# Redesigning an antibody Fv against a Bacillaceae glutaredoxin

The target was a glutaredoxin from Bacillaceae: MKNVKLYTQPACPPCEFVKNYFQMHEITYELLNIKENTAARNELINEHQSMSTPTIVIDGEVIIGFEKERIDELLEITS

The starting Fv, with heavy (HC) and light (LC) chains each numbered sequentially: VH: DVQLQESGPGLVKPSQSLSLTCSVTGYSSSSGAIRNWIRQFPGNKLEWMGYIDADGDKYYNPSLKNRVSITRDTSKNQFFLKLNSVTAEDTARYYCTRLTFTNEYWGQGTLVTVSA VL: DIVMTQSQKFMSTSVGDRVSITCKASQNVAYSLAWYQQKPGQSPKLLIYSISRRSTGVPDRFTGSGSGTDFTLTINNMKSEDLADYFCQQFDTVPMTFGAGTKLELK

Co-folded model of the target and the binder:
């Protein structure tokens, strides 16, 4: 089982798209709302060098934005 | 195969409220998706009006100056648009849409004319 | 609001041509860029999402490219059924916004 983190914020349409995609493919993930969780926001900026949502971290590999091909590759989803 | 159908009055008088229903068929009601209302003015300009997400949280276009509300009835697979205090500038074709990661489904649209 | 600019309102083309439609965002929208096709009397149809990914059933002759703020929809080997209005849309930031559209016409 892969370690998946999804960094989100309110009013973020692509964040909702990633949530939907993960639910459709039954992906277990940790949901991290950067507006409600200061530690998550600091982690996003300092450890993952991202200032935007969605940001997805899969076993340490960082995907910034809604990049389906990279998500599928790292999660081994066949379409 | 998801299908969306808009319904509601085609003619609304100025200062009244516009109310529309989007009926959705062909999917499970538990599916996470963004449900939008989008309108297209004469001259083809498209304007996003707002969405309701899978958690029931709602986000609206500030250009509508708090005149808009979106609600849902998950037991009937429906969601609704209410637009208050309409003027002739609200005359448009109104679409409901269901957006997922890889797909967007549109209704056929319903023309609403605001006229005295 | 993020302004999406399609600088060409009309483009004249012929069957068999390669056509490129551009869209510029007023700020970085990351991968959150879509293209729609709309034929007369129809609702918009999603062609491309995430800059370059074709939606289900979209022919290979449609390709999307670009990054950040500058995006292009390219139609290779233009067919008569491709005569339509084309809109770009960003979905990175609320309010989601559309370009004004580009209408493809026969020469």
């Amino acid at each position: 089982m892969k370690n998946v983190k999804l960094y989100t914020q309110p009013a973020c349409p692509p964040c909702e798209f990633v949530k939907n995609y993960f639910q459709m493919h039954e992906i277990t993930y940790e949901l991290l709302n950067i507006k409600e969780n200061t530690a998550a926001r600091n982690e996003l900026i300092n450890e993952h060098q991202s200032m935007s949502t969605p940001t997805i971290v899969i076993d340490g590999e960082v995907i910034i934005g809604f990049e389906k091909e990279r998500i599928d590759e790292l999660l081994e989803i066949t379409s | 195969d998801v299908q969306l159908q808009e319904s509601g009055p085609g003619l609304v008088k100025p200062s009244q409220s516009l109310s529309l229903t989007c009926s959705v068929t062909g999917y499970s009601s538990s599916s996470g998706a963004i449900r939008n209302w989008i309108r297209q003015f004469p001259g083809n300009k498209l304007e996003w009006m707002g969405y309701i997400d899978a958690d029931g949280d709602k986000y609206y276009n500030p250009s509508l100056k708090n005149r808009v509300s979106i609600t849902r009835d998950t037991s009937k697979n429906q969601f609704f648009l209410k637009l208050n205090s309409v003027t002739a500038e609200d005359t448009a074709r109104y679409y409901c849409t269901r957006l997922t990661f890889t797909n967007e489904y549109w209704g056929q649209g319903t023309l609403v004319t605001v006229s005295a | 609001d993020i302004v999406m600019t399609q600088s060409q309102k009309f483009m004249s083309t012929s069957v068999g041509d390669r056509v490129s439609i551009t869209c510029k965002a007023s700020q970085n929208v990351a991968y959150s860029l879509a293209w729609y096709q709309q034929k007369p009397g129809q609702s918009p149809k999603l062609l491309i999402y995430s800059i370059s990914r074709r939606s289900t059933g979209v022919p290979d002759r449609f390709t999307g490219s670009g990054s950040g703020t500058d995006f292009t929809l390219t139609i290779n080997n233009m067919k008569s059924e491709d005569l339509a209005d084309y809109f770009c849309q960003q979905f990175d930031t609320v309010p989601m916004t559309f370009g004004a559209g580009t209408k493809l016409e026969l020469k």

All structures and binding changes here were predicted by computer, and none was measured.

## HC I34V

HC Ile34, in CDR-H1, rested against the target's helical residues Glu16 and Phe17. Its replacement by valine was evaluated against the starting design, the initial reference, and the predicted effect on binding was unfavorable. Valine reached the same residues, but with one carbon fewer it probably filled the space less well. The reference stayed.

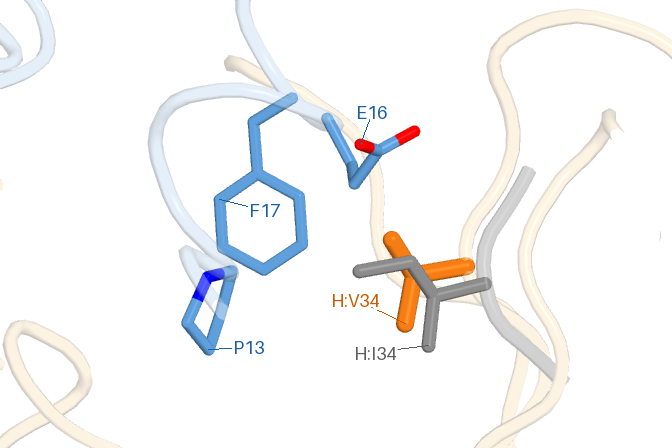
HC I34V beside target Pro13, Glu16 and Phe17, with the old side chain gray, the new one orange and the target blue. The close-ups each come from a single predicted structure, whose polar contacts are dashed; a bond that most other predictions lack is treated as absent in the text.

## HC G32Y + HC F101I + LC Y49G + LC V94Y

HC Gly32 grazed target Asn20 and Gln23, while HC Phe101, in CDR-H3, lay against Phe17, Tyr21, Phe66, Lys68 and Ile71. LC Tyr49 met target Lys68, and LC Val94 met Ala11 and Pro13. With all four replaced, affinity was expected to fall.

HC Tyr32 reached target Lys19 and Asn20, and HC Tyr51 gained a hydrogen bond to the Cys12 backbone. However, HC Ile101 kept only Phe17 and Phe66, LC Gly49 lost contact, and LC Tyr94 kept only Ala11. The lost packing plausibly outweighed the gains, and the variant was dropped.

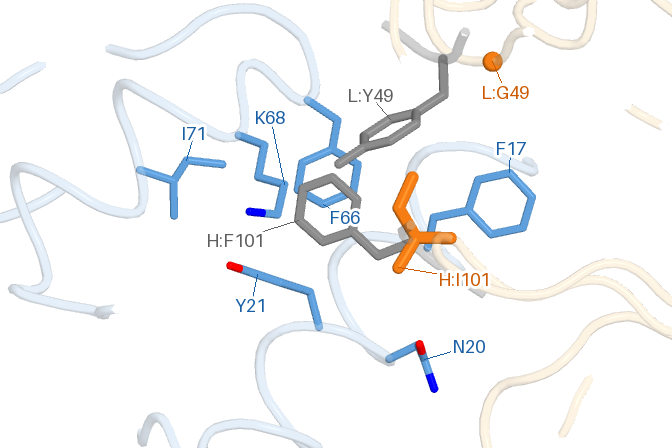
HC F101I and LC Y49G with target Phe17, Tyr21, Phe66, Lys68 and Ile71.

## HC Y51L

HC Tyr51, in CDR-H2, leaned on target Pro13. When leucine was introduced there, predicted binding declined sharply. The complex could not be modelled reliably, leaving the new contacts unknown. Aromatic rings stack well on proline, and leucine may have been a poor substitute for that flat face. Tyrosine stayed.

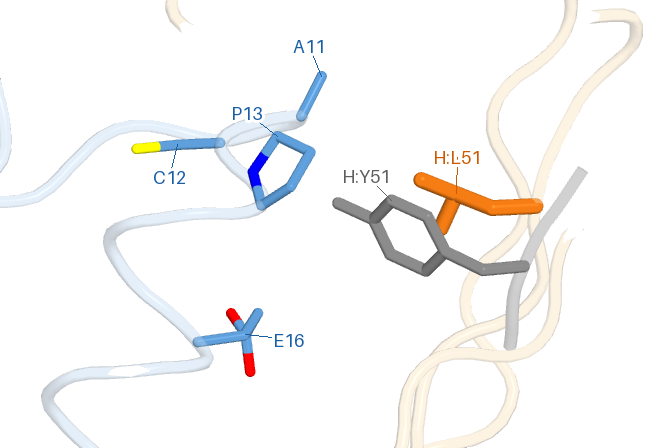
HC Y51L near target Ala11, Cys12, Pro13 and Glu16.

## HC Y51H + HC Y59I

These replacements removed the tyrosines touching target Pro13 and Ala11, respectively. The variant was predicted to bind far more weakly than the reference and was set aside. No trustworthy arrangement emerged. Histidine's smaller ring may have been insufficient, but its effect could not be separated from that of HC Ile59.

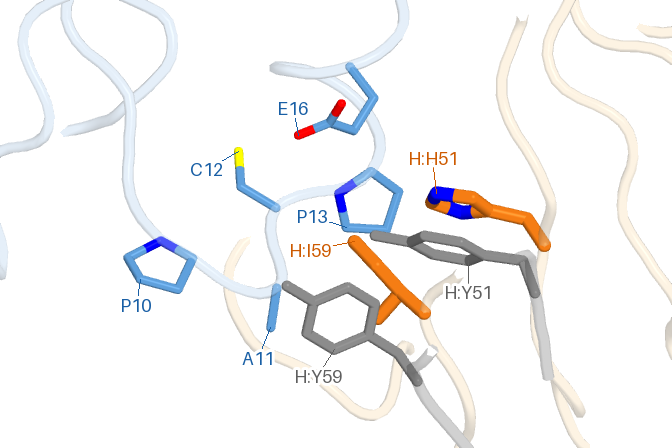
HC Y51H and HC Y59I with target Pro10, Ala11, Pro13 and Glu16.

## HC Y51T

Here the ring against target Pro13 gave way to a short, hydroxyl-bearing side chain. The modelled association was strongly disfavored relative to the reference, again without a dependable structure. A hydroxyl alone apparently could not supply tyrosine's reach and surface, so threonine was not kept.

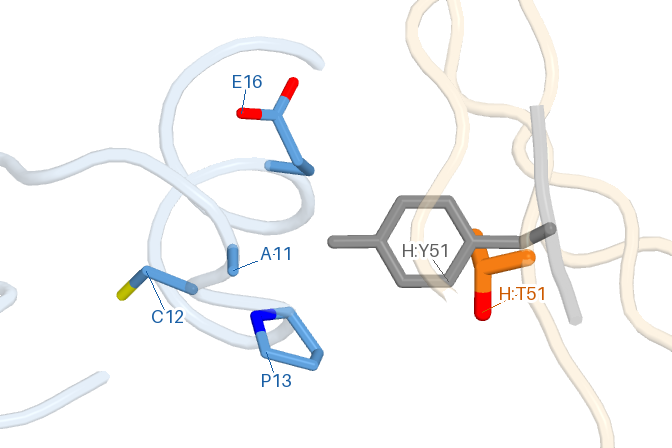
HC Y51T near target Ala11, Cys12, Pro13 and Glu16.

## HC D53N

HC Asp53, in CDR-H2, sat against target Glu16, putting two negative charges together. The asparagine variant behaved as an improved binder in the predictions. HC Asn53 kept the packing and formed a hydrogen bond to Glu16. The amide probably relieved repulsion while supplying a donor of almost the same shape. This became the reference.

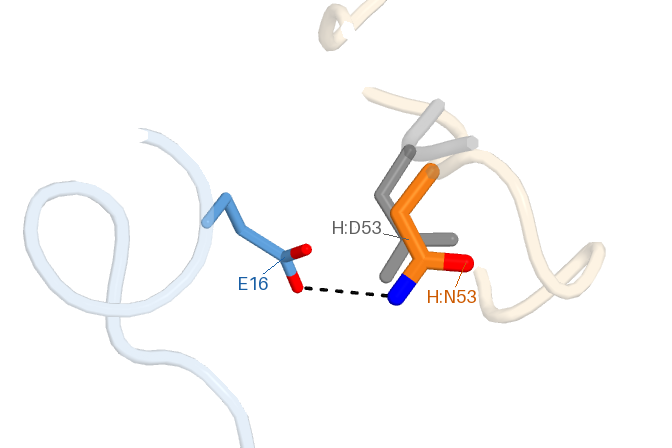
HC D53N beside target Glu16.

## HC Y59W + LC S50I

In the new reference, HC Tyr59 covered the target's loop residues Pro10 and Ala11, and LC Ser50 only brushed Phe66. The computed verdict on replacing both was neutral. The larger side chains found no new partners. HC Phe101 gained target Met24 and a backbone hydrogen bond to Asn20, while HC Thr100 lost Asn20, perhaps an even trade. Neither replacement was kept.

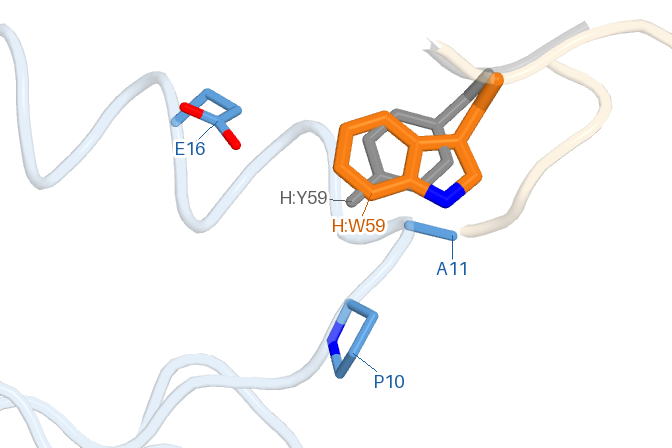
HC Y59W with target Pro10, Ala11 and Glu16.

## HC G32L + HC F101W + LC Y49V + LC V94I

HC Gly32 skimmed target Glu16, Asn20 and Gln23, and HC Phe101 contacted Phe17, Phe66 and Lys68. LC Tyr49 grazed target Lys68, and LC Val94 met Ala11 and Pro13. With these four replacements, affinity was expected to hold steady.

HC Leu32 settled against target Lys19, Asn20 and Gln23, and HC Trp101 exchanged Phe17 for Tyr21 and Met24. LC Val49 made no lasting contact, while LC Ile94 kept valine's partners. Gains and losses may have cancelled, and the reference stood.

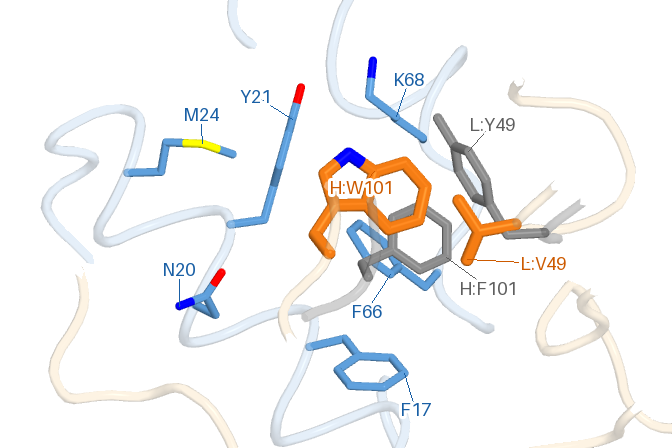
HC F101W and LC Y49V with target Phe17, Tyr21, Met24, Phe66 and Lys68.

## LC F91Y

LC Phe91, in CDR-L3, lay against target Phe17. When tyrosine took its place, predicted binding was essentially unchanged. The ring contact persisted and the hydroxyl found no target partner, suggesting that the two rings did the same job. The replacement was not adopted.

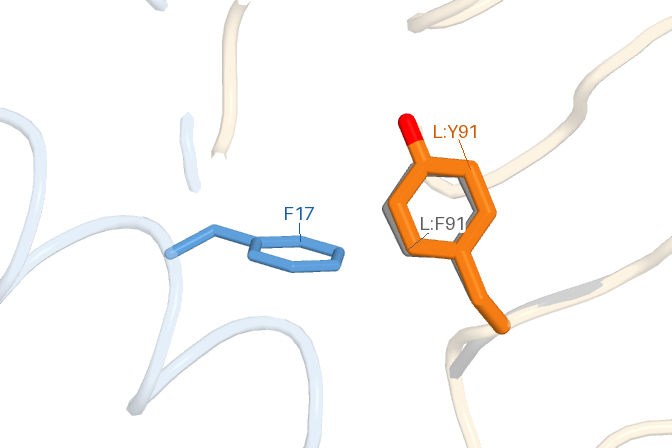
LC F91Y beside target Phe17.

## HC L99M + HC F101Y

Both CDR-H3 residues touched target Phe17, and HC Phe101 also met Phe66 and Lys68. The double variant was predicted to bind more strongly than the reference.

HC Met99 stayed on Phe17, HC Tyr101 added target Tyr21 to its partners, and HC Ser31 gained a backbone hydrogen bond to Asn20. Flexible methionine and a slightly longer aromatic side chain may have fitted this patch better, though neither could be credited alone. The pair became the reference.

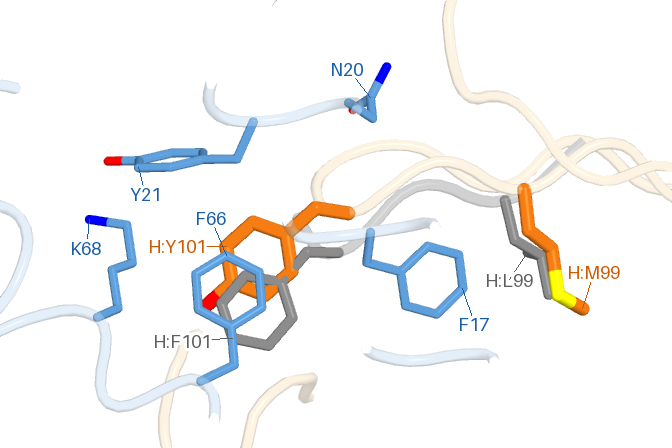
HC L99M and HC F101Y with target Phe17, Asn20, Tyr21, Phe66 and Lys68.

## HC T100I + LC R53E + LC F91V + LC V94S

HC Thr100 contacted target Asn20. LC Arg53 formed a salt bridge with target Glu69 but also lay against the like-charged Lys68. LC Phe91 met target Phe17, and LC Val94 met Ala11 and Pro13. For this variant, the modelled association was disfavored.

LC Glu53 made a salt bridge with Lys68 instead, but the other three new side chains made only glancing contacts, and HC Ser31 lost its bond to Asn20. Swapping one ion pair for another probably could not repay the loss of packing. The reference stayed.

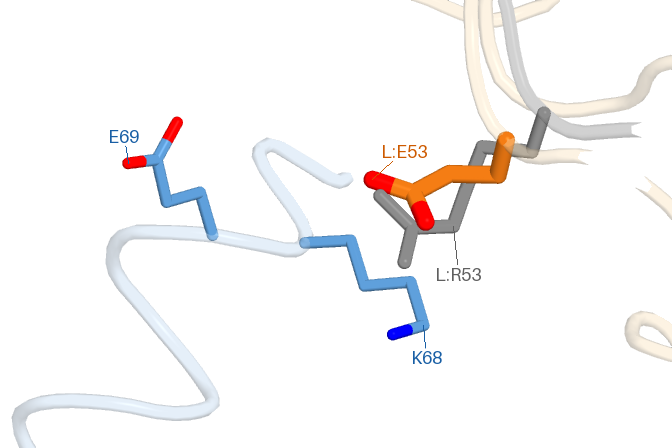
LC R53E with target Lys68 and Glu69.

## HC I34L + HC M99L + HC Y101F + LC Y31N

HC Ile34 touched target Glu16 and Phe17, and LC Tyr31 touched Phe66 and Glu67. The other two replacements reverted the CDR-H3 pair gathered around Phe17. The variant was modelled as a compromised binder and was dropped.

HC Leu34 added target Pro13 and HC Leu99 kept Phe17, but HC Phe101 lost Tyr21. LC Asn31 hydrogen-bonded to Glu67 while giving up Phe66. The HC Ser31 bond to Asn20 and the LC Arg53 packing against Lys68 also went. Undoing the earlier gain probably contributed.

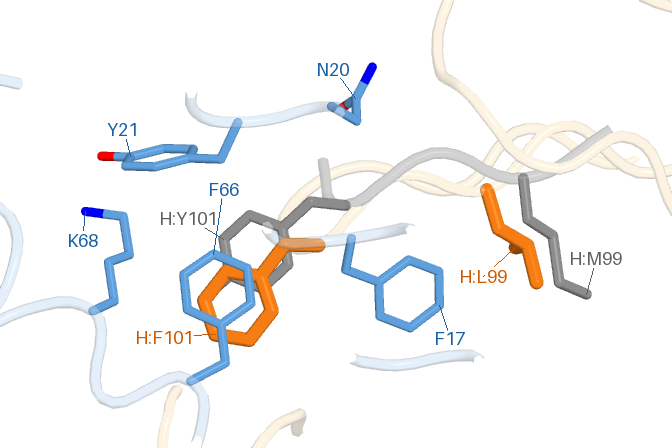
HC Y101F and HC M99L with target Phe17, Asn20, Tyr21, Phe66 and Lys68.

## HC Y51I + HC T100E + LC Y31F + LC D92G

HC Tyr51 met target Pro13, HC Thr100 met Asn20, LC Tyr31 met Phe66 and Glu67, and LC Asp92 brushed Pro13 and Pro14. The computed effect of replacing them was strongly unfavorable, with no reliable complex to inspect. Losing HC Tyr51 was the likeliest cause, given the earlier variants there, although the other replacements may have contributed. None was kept.

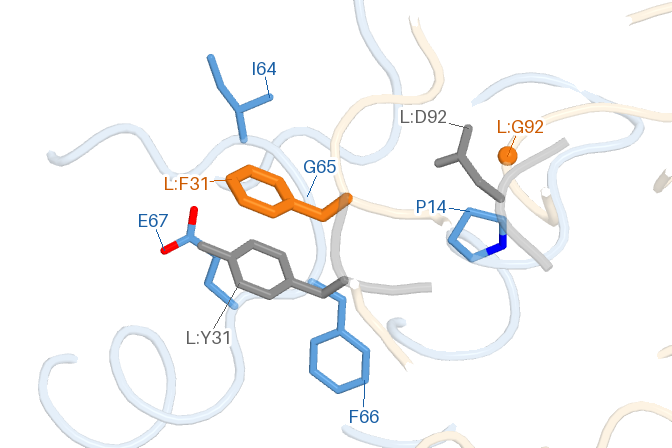
LC Y31F and LC D92G with target Pro14, Gly65, Phe66 and Glu67.

## HC Y101E + LC Y31F

HC Tyr101 contacted target Phe17, Tyr21, Phe66 and Lys68, while LC Tyr31 contacted Phe66 and Glu67. With both replaced, affinity was expected to stay level.

HC Glu101 lost Lys68 but kept all three aromatic partners and hydrogen-bonded to target Asn20. LC Phe31 added target Gly65, while HC Ser31 and HC Thr100 lost their Asn20 contacts. A ring at HC 101 therefore seemed dispensable in this combination, perhaps because glutamate's methylenes preserved some packing. The reference stood.

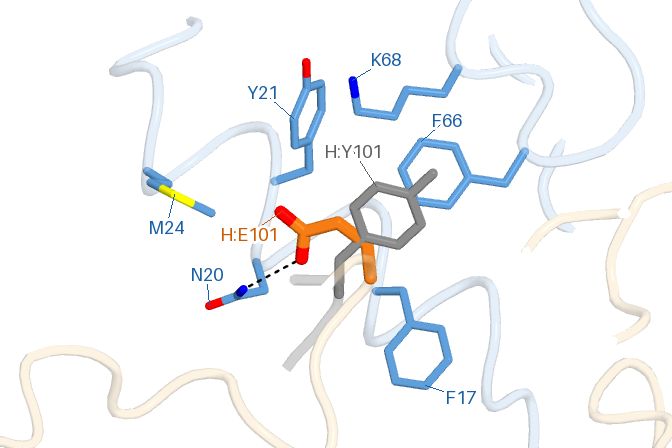
HC Y101E with target Phe17, Asn20, Tyr21, Phe66 and Lys68.

## HC I34L

This time the isoleucine against target Glu16 and Phe17 was replaced alone. With leucine introduced, predicted binding held steady. HC Leu34 kept both partners and added Pro13. Set beside the valine result, this suggested that size mattered more than branching, and that leucine was unlikely to explain the earlier four-replacement decline. Isoleucine stayed.

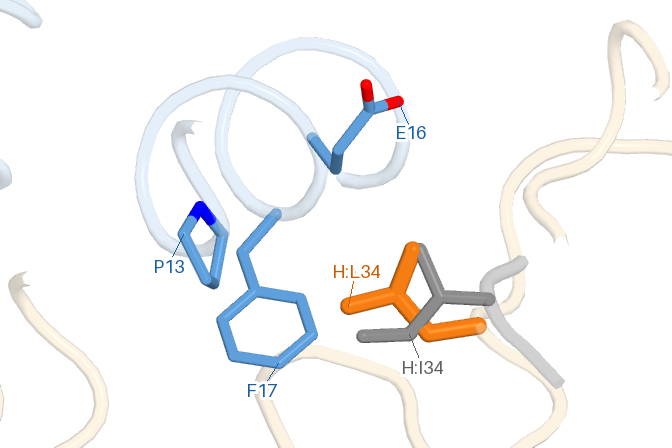
HC I34L beside target Pro13, Glu16 and Phe17.

## HC A33Y

HC Ala33 had only marginal contact with target Asn20. The tyrosine variant was predicted to bind on par with the reference. Its ring made no consistent target contact, so the added bulk presumably lay outside the interface. It was not retained.

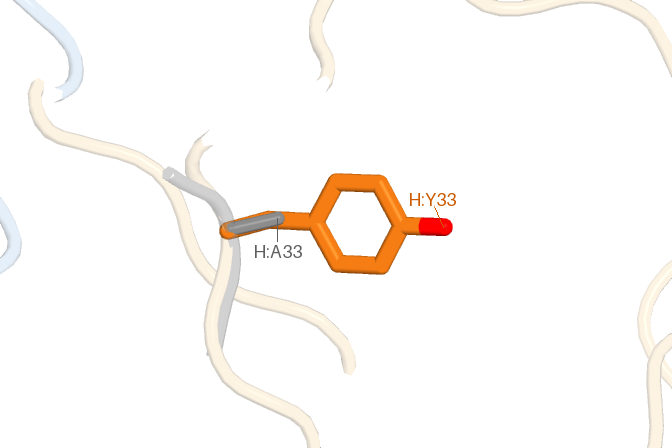
HC A33Y, with no target residue close enough to be drawn.

## LC R53S

Serine replaced the CDR-L2 arginine that paired with target Glu69 and lay against Lys68. The modelled association was about as favorable as the reference's. LC Ser53 no longer engaged the target, so the salt bridge may have been worth little more than the neighboring repulsion cost. Arginine stayed.

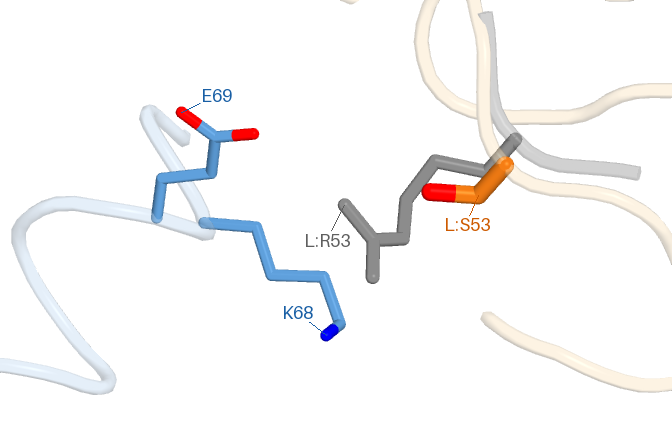
LC R53S with target Lys68 and Glu69.

## HC G32F + HC D55E + LC Y31R + LC F91Y

HC Gly32 skimmed target Glu16, Asn20 and Gln23, and HC Asp55 scarcely reached Lys19. LC Tyr31 lay on target Phe66 and Glu67, and LC Phe91 on Phe17. This variant behaved as an improved binder in the predictions and became the reference.

HC Phe32 covered target Lys19, Asn20 and Gln23, with backbone hydrogen bonds to the latter two. The longer HC Glu55 formed a salt bridge with Lys19, despite approaching the like-charged Glu16. HC Ser31 moved its backbone bond from Asn20 to Gln23, and HC Tyr51 traded Pro13 packing for a hydrogen bond to Glu16. LC Arg31 only grazed Glu67, and LC Tyr91 stayed on Phe17.

The heavy chain's fuller grip on the helix was the likeliest explanation. No replacement could take sole credit, particularly as earlier variants with bulk at HC 32 had brought no predicted gain.

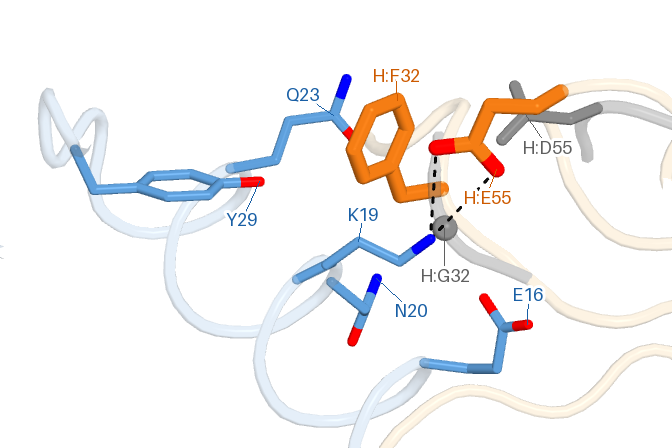
HC G32F and HC D55E with target Glu16, Lys19, Asn20 and Gln23.

## The best design and what the target wants

The best design carried HC G32F + HC D53N + HC D55E + HC L99M + HC F101Y + LC Y31R + LC F91Y. It had a confidently modelled interface and was predicted to bind far better than the start.

Its sequence was: VH: DVQLQESGPGLVKPSQSLSLTCSVTGYSSSSFAIRNWIRQFPGNKLEWMGYINAEGDKYYNPSLKNRVSITRDTSKNQFFLKLNSVTAEDTARYYCTRMTYTNEYWGQGTLVTVSA VL: DIVMTQSQKFMSTSVGDRVSITCKASQNVARSLAWYQQKPGQSPKLLIYSISRRSTGVPDRFTGSGSGTDFTLTINNMKSEDLADYFCQQYDTVPMTFGAGTKLELK

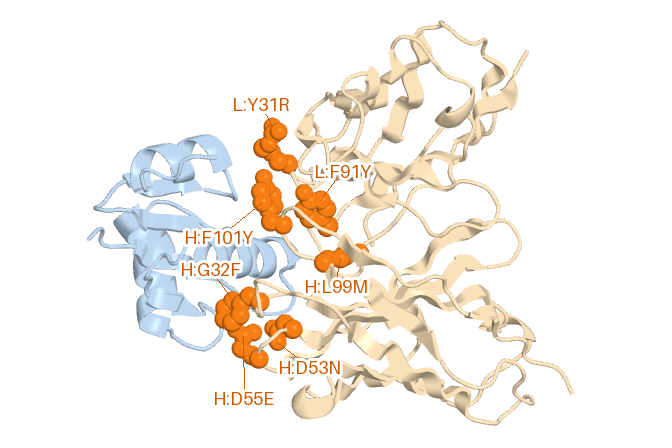
The whole final complex, with the target pale blue, the binder pale orange and side chains that differ from the start as orange spheres.

The predictions favored enclosing target Phe17 with substantial nonpolar side chains: isoleucine or leucine at HC 34, phenylalanine or tyrosine at LC 91, and methionine at HC 99 together with tyrosine at HC 101. The latter also reached target Tyr21, Phe66 and Lys68, although tryptophan and glutamate were tolerated there in combinations. Around target Pro10, Ala11 and Pro13, they supported an aromatic at HC 59 and hydrophobic residues at LC 94 and LC 96.

On the helix's polar face, they favored a neutral donor, HC Asn53, for target Glu16. They also favored, as part of a set, HC Glu55 reaching Lys19 and HC Phe32 lying along the helix, with HC Ser30 and HC Ser31 hydrogen-bonding in the Asn20 and Gln23 region.

Above all, the predictions argued against replacing HC Tyr51, since every variant lacking it fared far worse, whether because of its ring, its hydroxyl or both. They also discouraged aspartate at HC 53, valine at HC 34 and stripping several packing contacts at once. Bulk at HC 33 and the LC 53 salt bridge to target Glu69 made little predicted difference.